Side-chain substitutions in a nanobody against a bacterial CRM domain-containing protein

The target, a bacterial CRM domain-containing protein: MTQLKGFQRKYLRELAHSLKPVVSIGQKGITDAVIRTIDEALDTHELIKLKLLAFKEKDQKKEIIERIEVENKCEVAGTIGHTAILFRQHQDPEKRKITLP

The starting nanobody (both chains are numbered sequentially): EVQLVESGGGLVQPGGSLRLSCAASGYTSSLLTMGWYRQAPGKGREFVAAIFQNGRIFYADSVKGRFTISRDNSKNTVYLQMNSLRAEDTAVYYCAAYFGDLDYQRYWGQGTQVTVSS

Backbone model:
Amino acid sequence: MTQLKGFQRKYLRELAHSLKPVVSIGQKGITDAVIRTIDEALDTHELIKLKLLAFKEKDQKKEIIERIEVENKCEVAGTIGHTAILFRQHQDPEKRKITLP
Amino acid sequence: EVQLVESGGGLVQPGGSLRLSCAASGYTSSLLTMGWYRQAPGKGREFVAAIFQNGRIFYADSVKGRFTISRDNSKNTVYLQMNSLRAEDTAVYYCAAYFGDLDYQRYWGQGTQVTVSS
Repeated sequence: MTQLKGFQRKYLRELAHSLKPVVSIGQKGITDAVIRTIDEALDTHELIKLKLLAFKEKDQKKEIIERIEVENKCEVAGTIGHTAILFRQHQDPEKRKITLP
Repeated sequence: EVQLVESGGGLVQPGGSLRLSCAASGYTSSLLTMGWYRQAPGKGREFVAAIFQNGRIFYADSVKGRFTISRDNSKNTVYLQMNSLRAEDTAVYYCAAYFGDLDYQRYWGQGTQVTVSS
């Protein structure tokens, strides 16, 4: 999946509404450990929620999210307050947990 | 454990109508959404429609205006009213549900055949 459509992002946001964050990103930002944790979570769940704890500015959150999209090769379905919703479809169709609309 | 039971499939002529239903039971976590997917021979499962617990409804473009998803007041049963059926709607229709937990689980029904043929 190379790019989510707006309808798909809306669906994923609704599905993720009750999820708990799998990782929190603090003052140190994106570390190798954070990248690995996100990668493993995306491989397992495909749809995950992150918490951006120390980033009060909108531009800082945007930069962090954009870097995660590049580093983890994933897509952002949306942001709500201090959380971001990430999606990466598993390459093996047999392992996919989410069927996109 | 969790069971999804579909009914209402059958053979219908083009332009006809069918109403599918799906009843959910045996779950212990919060239901997030129920909906319908379909699979024609030689194709993967494709999304048809879903209704979330907050009432939000999603339709695939191919069925908008022809199909209506609804839920009864108990919220354990979902319906798909299919109008203006076409040959390309021929498929096995599967009820699906997502439940909210740490590792949200998707459940499928056994499927019900819908055949649109003259």

All structures and binding outcomes here are computed predictions, not measurements.

1. The first candidate makes the substitution F58V in CDR2 of the starting nanobody, which serves as the baseline. F58 lies against target F7, K10, Y11 and E14. With valine in place, the target is predicted to be engaged far worse than by the baseline. No reliable binding mode emerges, probably because a short, branched side chain cannot cover the stretch of helix that the ring spans.

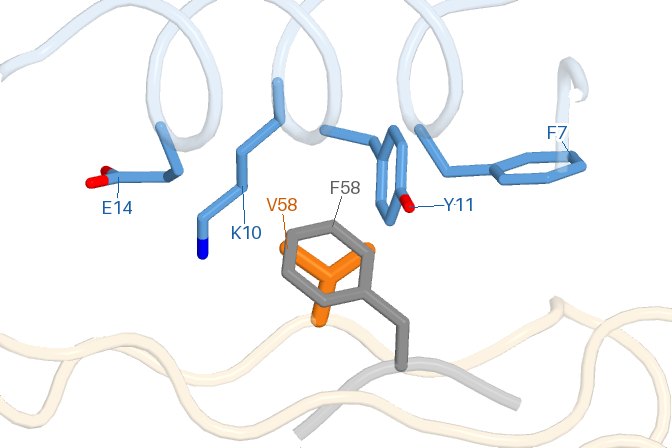
F58V beside target F7, K10, Y11 and E14, with the old side chain gray, the new one orange and target residues blue. Only one of the repeated predictions is pictured each time, with dashes for its possible hydrogen bonds; some don't hold up in repeat predictions, and the text doesn't count them.

2. Next comes T33S/F52Y/Y98R/R106Y. Binder T33 has no steady contact, while F52 packs against target Y11, E14 and L15. In CDR3, Y98 touches target L15, R106 hydrogen-bonds to target T99, and both bond to the backbone of target K97. Predicted affinity drops steeply. The complex cannot be modelled with confidence, and with three contacting residues changed together, no single cause can be assigned.

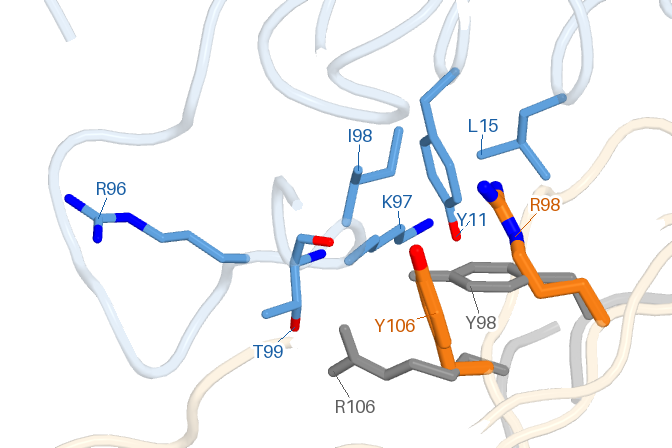
Y98R and R106Y, overlaid on the baseline pose, with target Y11, L15 and R96 to T99.

3. L32G removes a CDR1 side chain that only grazes target L15 and S18. It leaves the nanobody a far weaker binder in the prediction, with no dependable pose. Such light contacts do not explain the loss. Glycine may loosen the loop or withdraw support from neighboring binder residues.

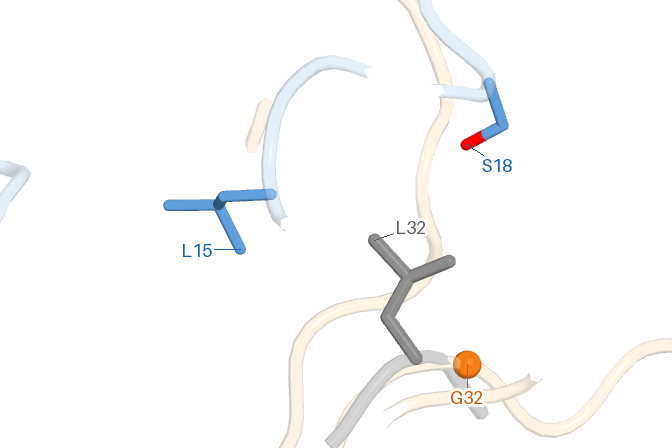
L32G near target L15 and S18.

4. In Y59F/D103S, binder Y59 just brushes target F7, whereas D103 in CDR3 packs against and hydrogen-bonds to target H45 and forms a salt bridge with target K97. The pair renders the nanobody about equally potent in predicted binding, and is not kept. F59 still brushes F7, and S103 scarcely reaches either partner. Binder Y98 exchanges its backbone bond for packing against target I98. The aspartate's polar contacts seem dispensable, perhaps because water competes well for them.

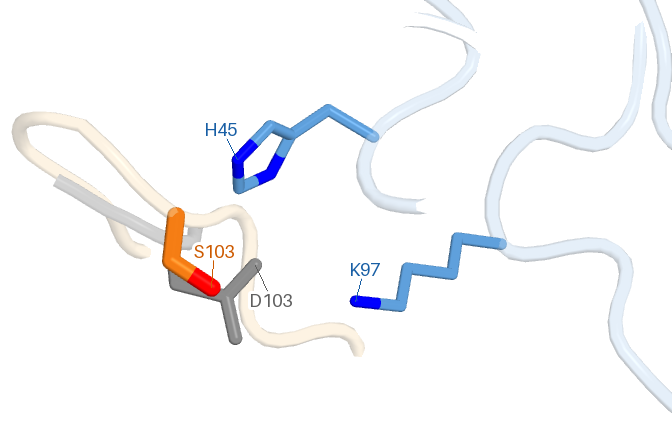
D103S near target H45 and K97.

5. Y59H/Y98T alters the same lightly touching position 59, along with binder Y98, which rests on target L15 and bonds to the backbone of target K97. The target is predicted to be engaged far worse than by the baseline. No credible pose results. Threonine's short reach is the likelier cause, since Y98 has more contact to lose, although the two substitutions are not separated.

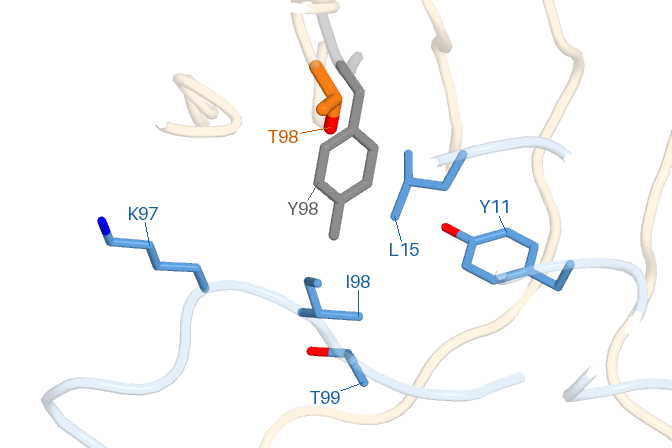
Y98T with target Y11, L15, K97, I98 and T99.

6. F58E/D103G replaces the binder ring covering target F7, K10, Y11 and E14, and the aspartate paired with target H45 and K97. Computed affinity falls sharply, and the binding mode is unresolved. Glutamate would trade aromatic packing for a negative charge near target E14. That fits the result of F58V, though the flexibility of G103 may contribute.

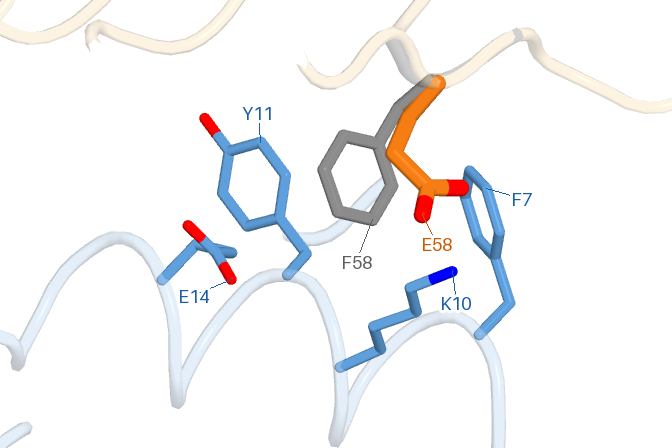
F58E, overlaid on the baseline pose, with target F7, K10, Y11 and E14.

7. L32Y/N54Q enlarges two binder residues: L32, at the fringe of target L15 and S18, and N54 in CDR2, which hydrogen-bonds to target E14. The pair leaves a much weaker predicted binder, without a trustworthy pose. Tyrosine may crowd the helix, or glutamine's extra methylene may misplace the amide.

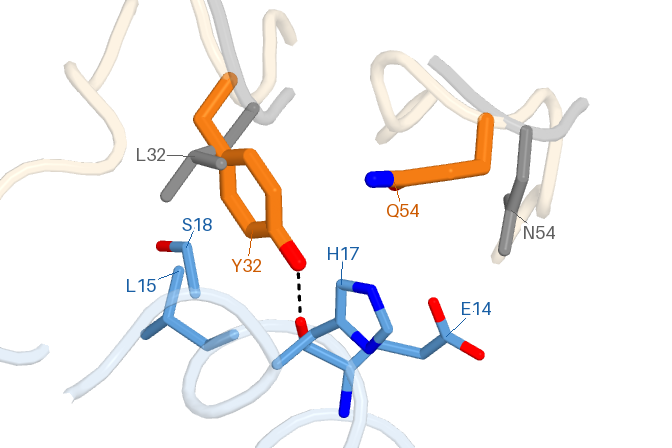
L32Y and N54Q near target E14, L15, H17 and S18.

8. R56N changes a CDR2 arginine that both packs against target E14 and forms a salt bridge with it. The substitution renders the nanobody less potent in predicted binding. No clear pose shows why. Either the lost charge or the placement of a short polar amide beside the helix could matter.

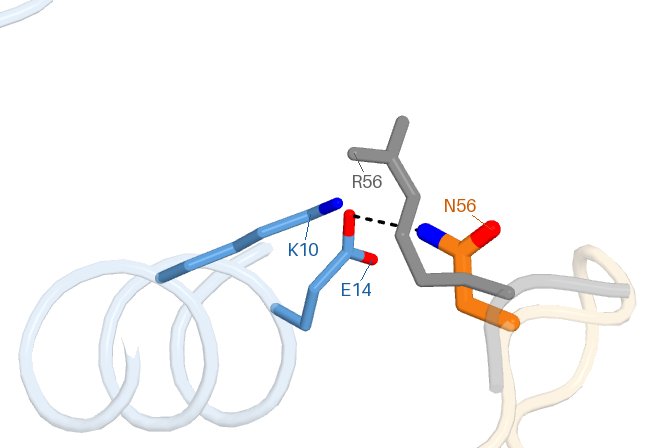
R56N near target K10 and E14.

9. Y104I acts in CDR3, where the tyrosine packs against target L19, L47 and I98 and hydrogen-bonds to the backbone of L47. With isoleucine in place, the target is predicted to be engaged far better, and this candidate becomes the baseline. I104 contacts target L15, L19 and L47. Binder L32 now packs against L15, and binder Y98 gains target I98 while losing its bond to target K97. A compact aliphatic side chain probably fits this leucine-rich patch well enough to outweigh the lost hydrogen bonds.

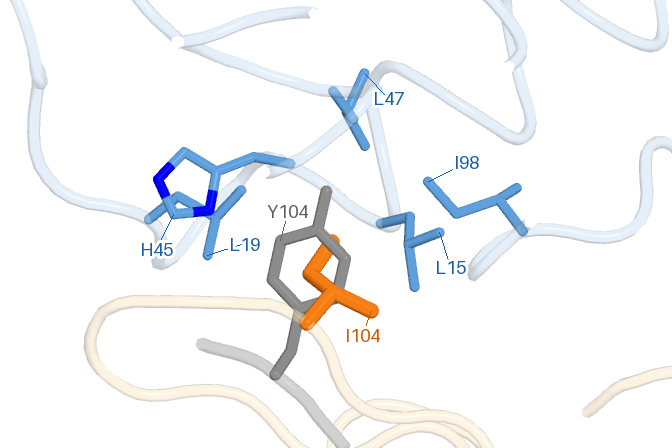
Y104I among target L15, L19, H45, L47 and I98.

10. R56A truncates the binder arginine that packs and pairs with target E14. Predicted affinity stays about level, and the baseline stands. Alanine still touches E14, while binder D101 gains a salt bridge to target K20 and binder L102 reaches target V22. The arginine's charge thus appears unnecessary here. The contrast with R56N may reflect the different side chain, or the added support of I104.

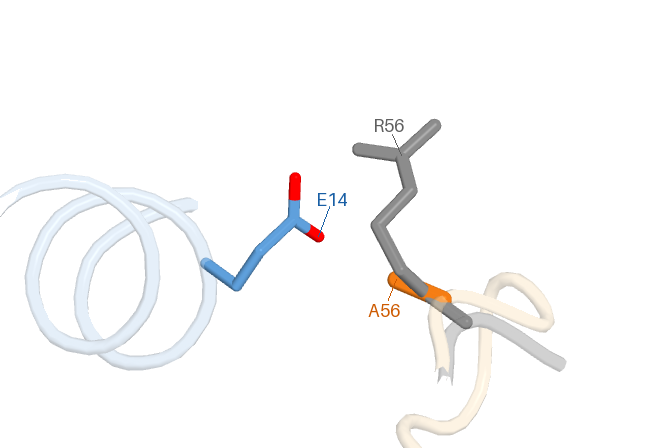
R56A beside target E14.

11. L32Y/N54Y/R56Y/R106E changes binder L32, on target L15, and N54 and R56, both on target E14. It also reverses the charge of R106, which lies along target K97 and bonds to target T99 and the R96 backbone. The set leaves a far weaker binder in the prediction, with no convincing pose. Three new rings may overcrowd the helix face, but the charge reversal cannot be excluded.

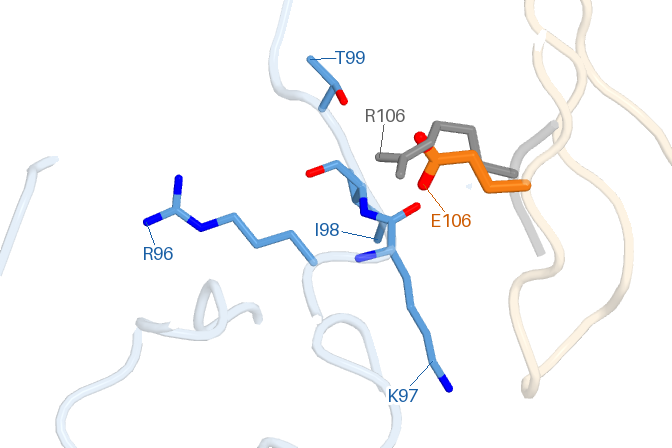
R106E, overlaid on the baseline pose, with target R96, K97, I98 and T99.

12. In F52Y/R56E/Y59A/D103E, the original binder residues touch target Y11, E14 and L15 (F52), E14 (R56), F7 lightly (Y59), and H45 and K97 (D103). These substitutions render the nanobody much less potent in predicted binding. It adopts a different pose: Y52 packs against target R67 and bonds to target E71, E56 pairs with R67, and A59 and E103 make no steady contact. Repulsion between E56 and target E14 may disfavor the original site, though this is not isolated.

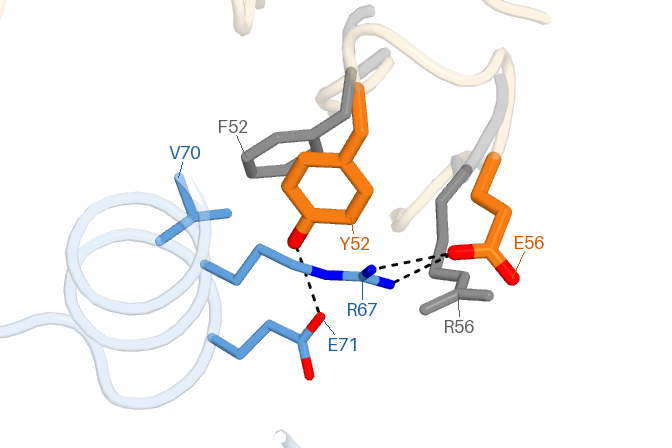
F52Y and R56E with target R67, V70 and E71, the baseline binder overlaid on the candidate's pose.

13. L32H/R56I/Y59H/I104V alters the binder residues on target L15 (L32), E14 (R56), the edge of F7 (Y59), and L15, L19 and L47 (I104). The target is predicted to be engaged about as well as by the baseline, which is retained. H32 and H59 touch only lightly, I56 packs against E14, and V104 contacts target L15, L19 and I98. Binder Q105 and R106 gain contacts with target K97. Position 104 apparently accepts another branched aliphatic residue, and the tolerance of H59 points further toward Y98T in candidate 5.

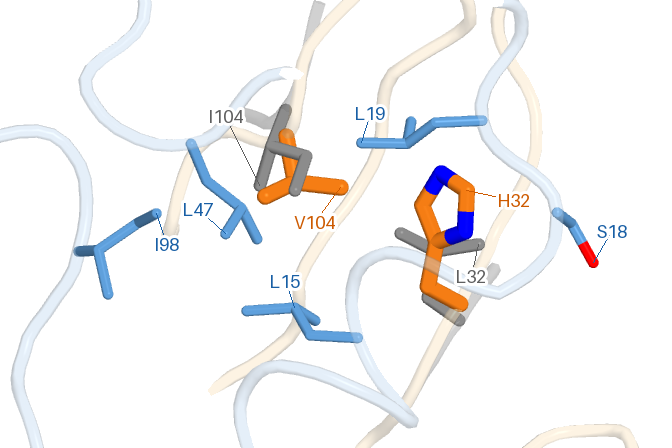
I104V and L32H with target L15, S18, L19, L47 and I98.

14. F52S/R56Y/Y98W/R106Y replaces binder F52 and R56, which share target E14, and R106, which runs beside target R96, K97 and T99. It also replaces Y98, now packed against target L15 and I98 and bonded to the T99 backbone. Computed affinity goes far down, and the pose is undetermined. Serine may leave a gap over target Y11 and tryptophan may be too bulky, but neither is tested alone.

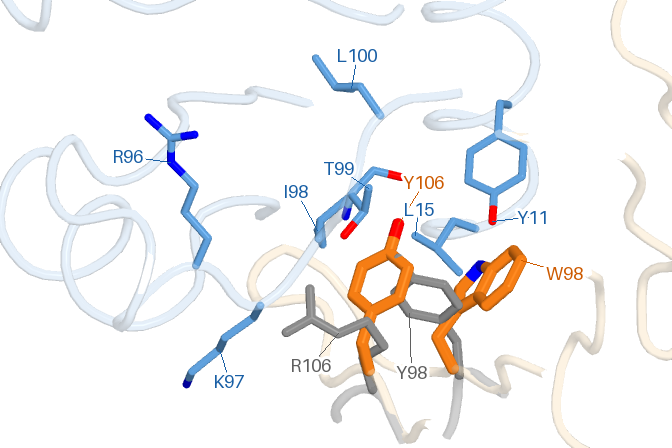
Y98W and R106Y, overlaid on the baseline pose, with target Y11, L15 and R96 to L100.

15. In T33N/Y98H/Q105T/R106V, binder T33 grazes target Y11 and L15, and Q105 has no steady partner. Y98 and R106 hold the target's R96 to T99 segment, with Y98 also on L15. The combination leaves a weaker predicted binder. N33 and T105 make no steady contact, H98 packs only against L15, and V106 hardly reaches target K97. Binder Y37 exchanges its bond to the T99 backbone for one to target Y11. A looser hold on the target's C-terminal segment probably outweighs a new salt bridge from binder D101 to target K20.

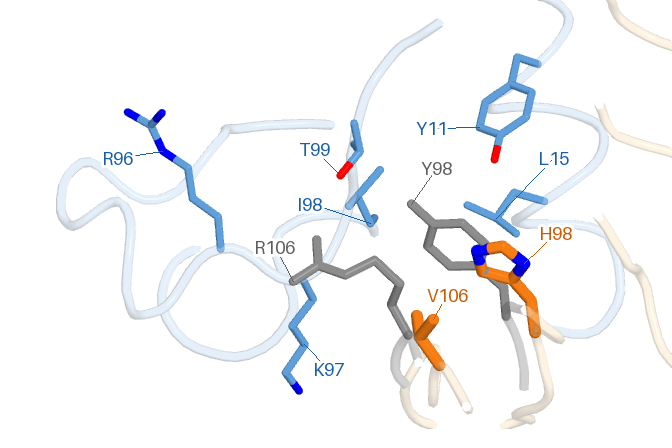
Y98H and R106V with target Y11, L15 and R96 to T99.

16. Y98H/L102G/Q105N/R106V repeats the substitutions of binder Y98 and R106 along that segment, now with changes at L102 and Q105, neither of which has a steady contact. The set renders the nanobody more potent in predicted binding and becomes the baseline. H98 packs against target L15, I98 and T99 and bonds to the T99 backbone. V106 packs against target K97 and T99 and pairs backbone to backbone with K97. N105 also touches K97, G102 skims target L19 and H45, and framework Y37 gains target L100. Since candidate 15 shares H98 and V106, the accompanying changes evidently matter. Glycine may let CDR3 settle, or keeping T33 may help.

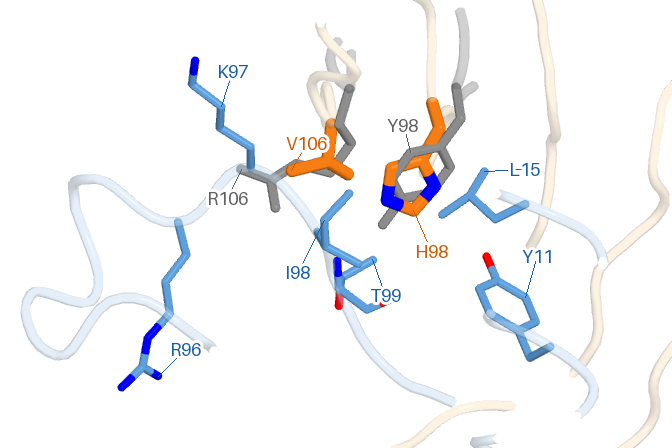
Y98H and R106V among target Y11, L15, R96, K97, I98 and T99.

17. F52L/N105Q changes the binder ring on target Y11, E14 and L15, and restores glutamine where N105 touches target K97. The target is predicted to be engaged better than by the baseline, and both substitutions are kept. L52 retains Y11 and E14, Q105 retains K97, and binder H98 gains a hydrogen bond to Y11, although binder F47 and F58 lose their packing against target F7. The smaller leucine may let Y11 settle toward H98, but the gain cannot be assigned to either substitution alone.

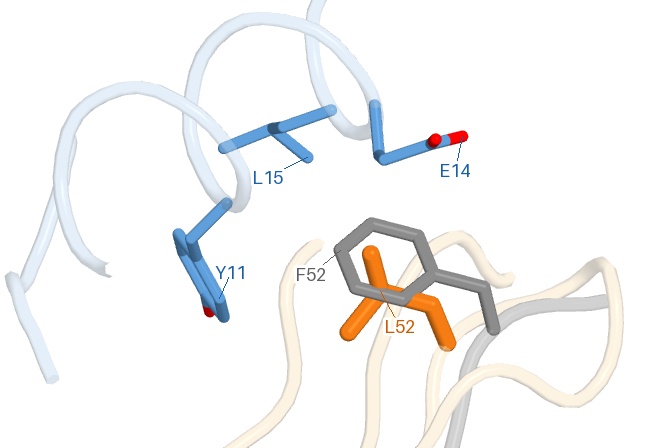
F52L beside target Y11, E14 and L15.

Candidate 17 is the best design overall. It carries F52L/Y98H/L102G/Y104I/R106V, has a confidently modelled interface, and is predicted to bind far better than the starting nanobody.

Its sequence: EVQLVESGGGLVQPGGSLRLSCAASGYTSSLLTMGWYRQAPGKGREFVAAILQNGRIFYADSVKGRFTISRDNSKNTVYLQMNSLRAEDTAVYYCAAHFGDGDIQVYWGQGTQVTVSS

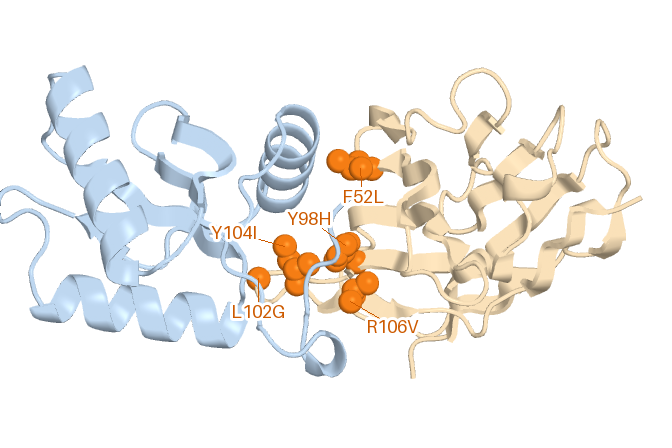
The final complex, with the target pale blue, the binder pale orange and side chains that differ from the start shown as orange spheres.

The predictions favor a binder that covers the target's helical face from K10 to L15, fills the patch around L19, and lies along K97 to P101. The clearest preference is for a branched aliphatic residue at binder position 104, where isoleucine is much better than tyrosine and valine appears acceptable. On the helix, they favor phenylalanine at binder 58, a nonpolar residue such as leucine at 52, and leucine at 32. Binder N54 bonds to target E14 in the best design, though it is never changed alone.

Along the target's C-terminal segment, the favored arrangement combines close packing with hydrogen bonds to the target backbone. Binder H98 and V106 supply both when accompanied by G102 and T33, supported by framework Y37, F47 and W108. The salt bridges from binder R56 and D103 appear replaceable, although asparagine at 56 fares worse in the starting background.

The predictions argue against valine at binder 58 and glycine at 32. Less firmly, because the evidence comes from combinations, they disfavor acidic residues facing target E14, added tyrosines at binder 32, 52, 54, 56 or 106, and arginine, threonine or tryptophan at binder 98.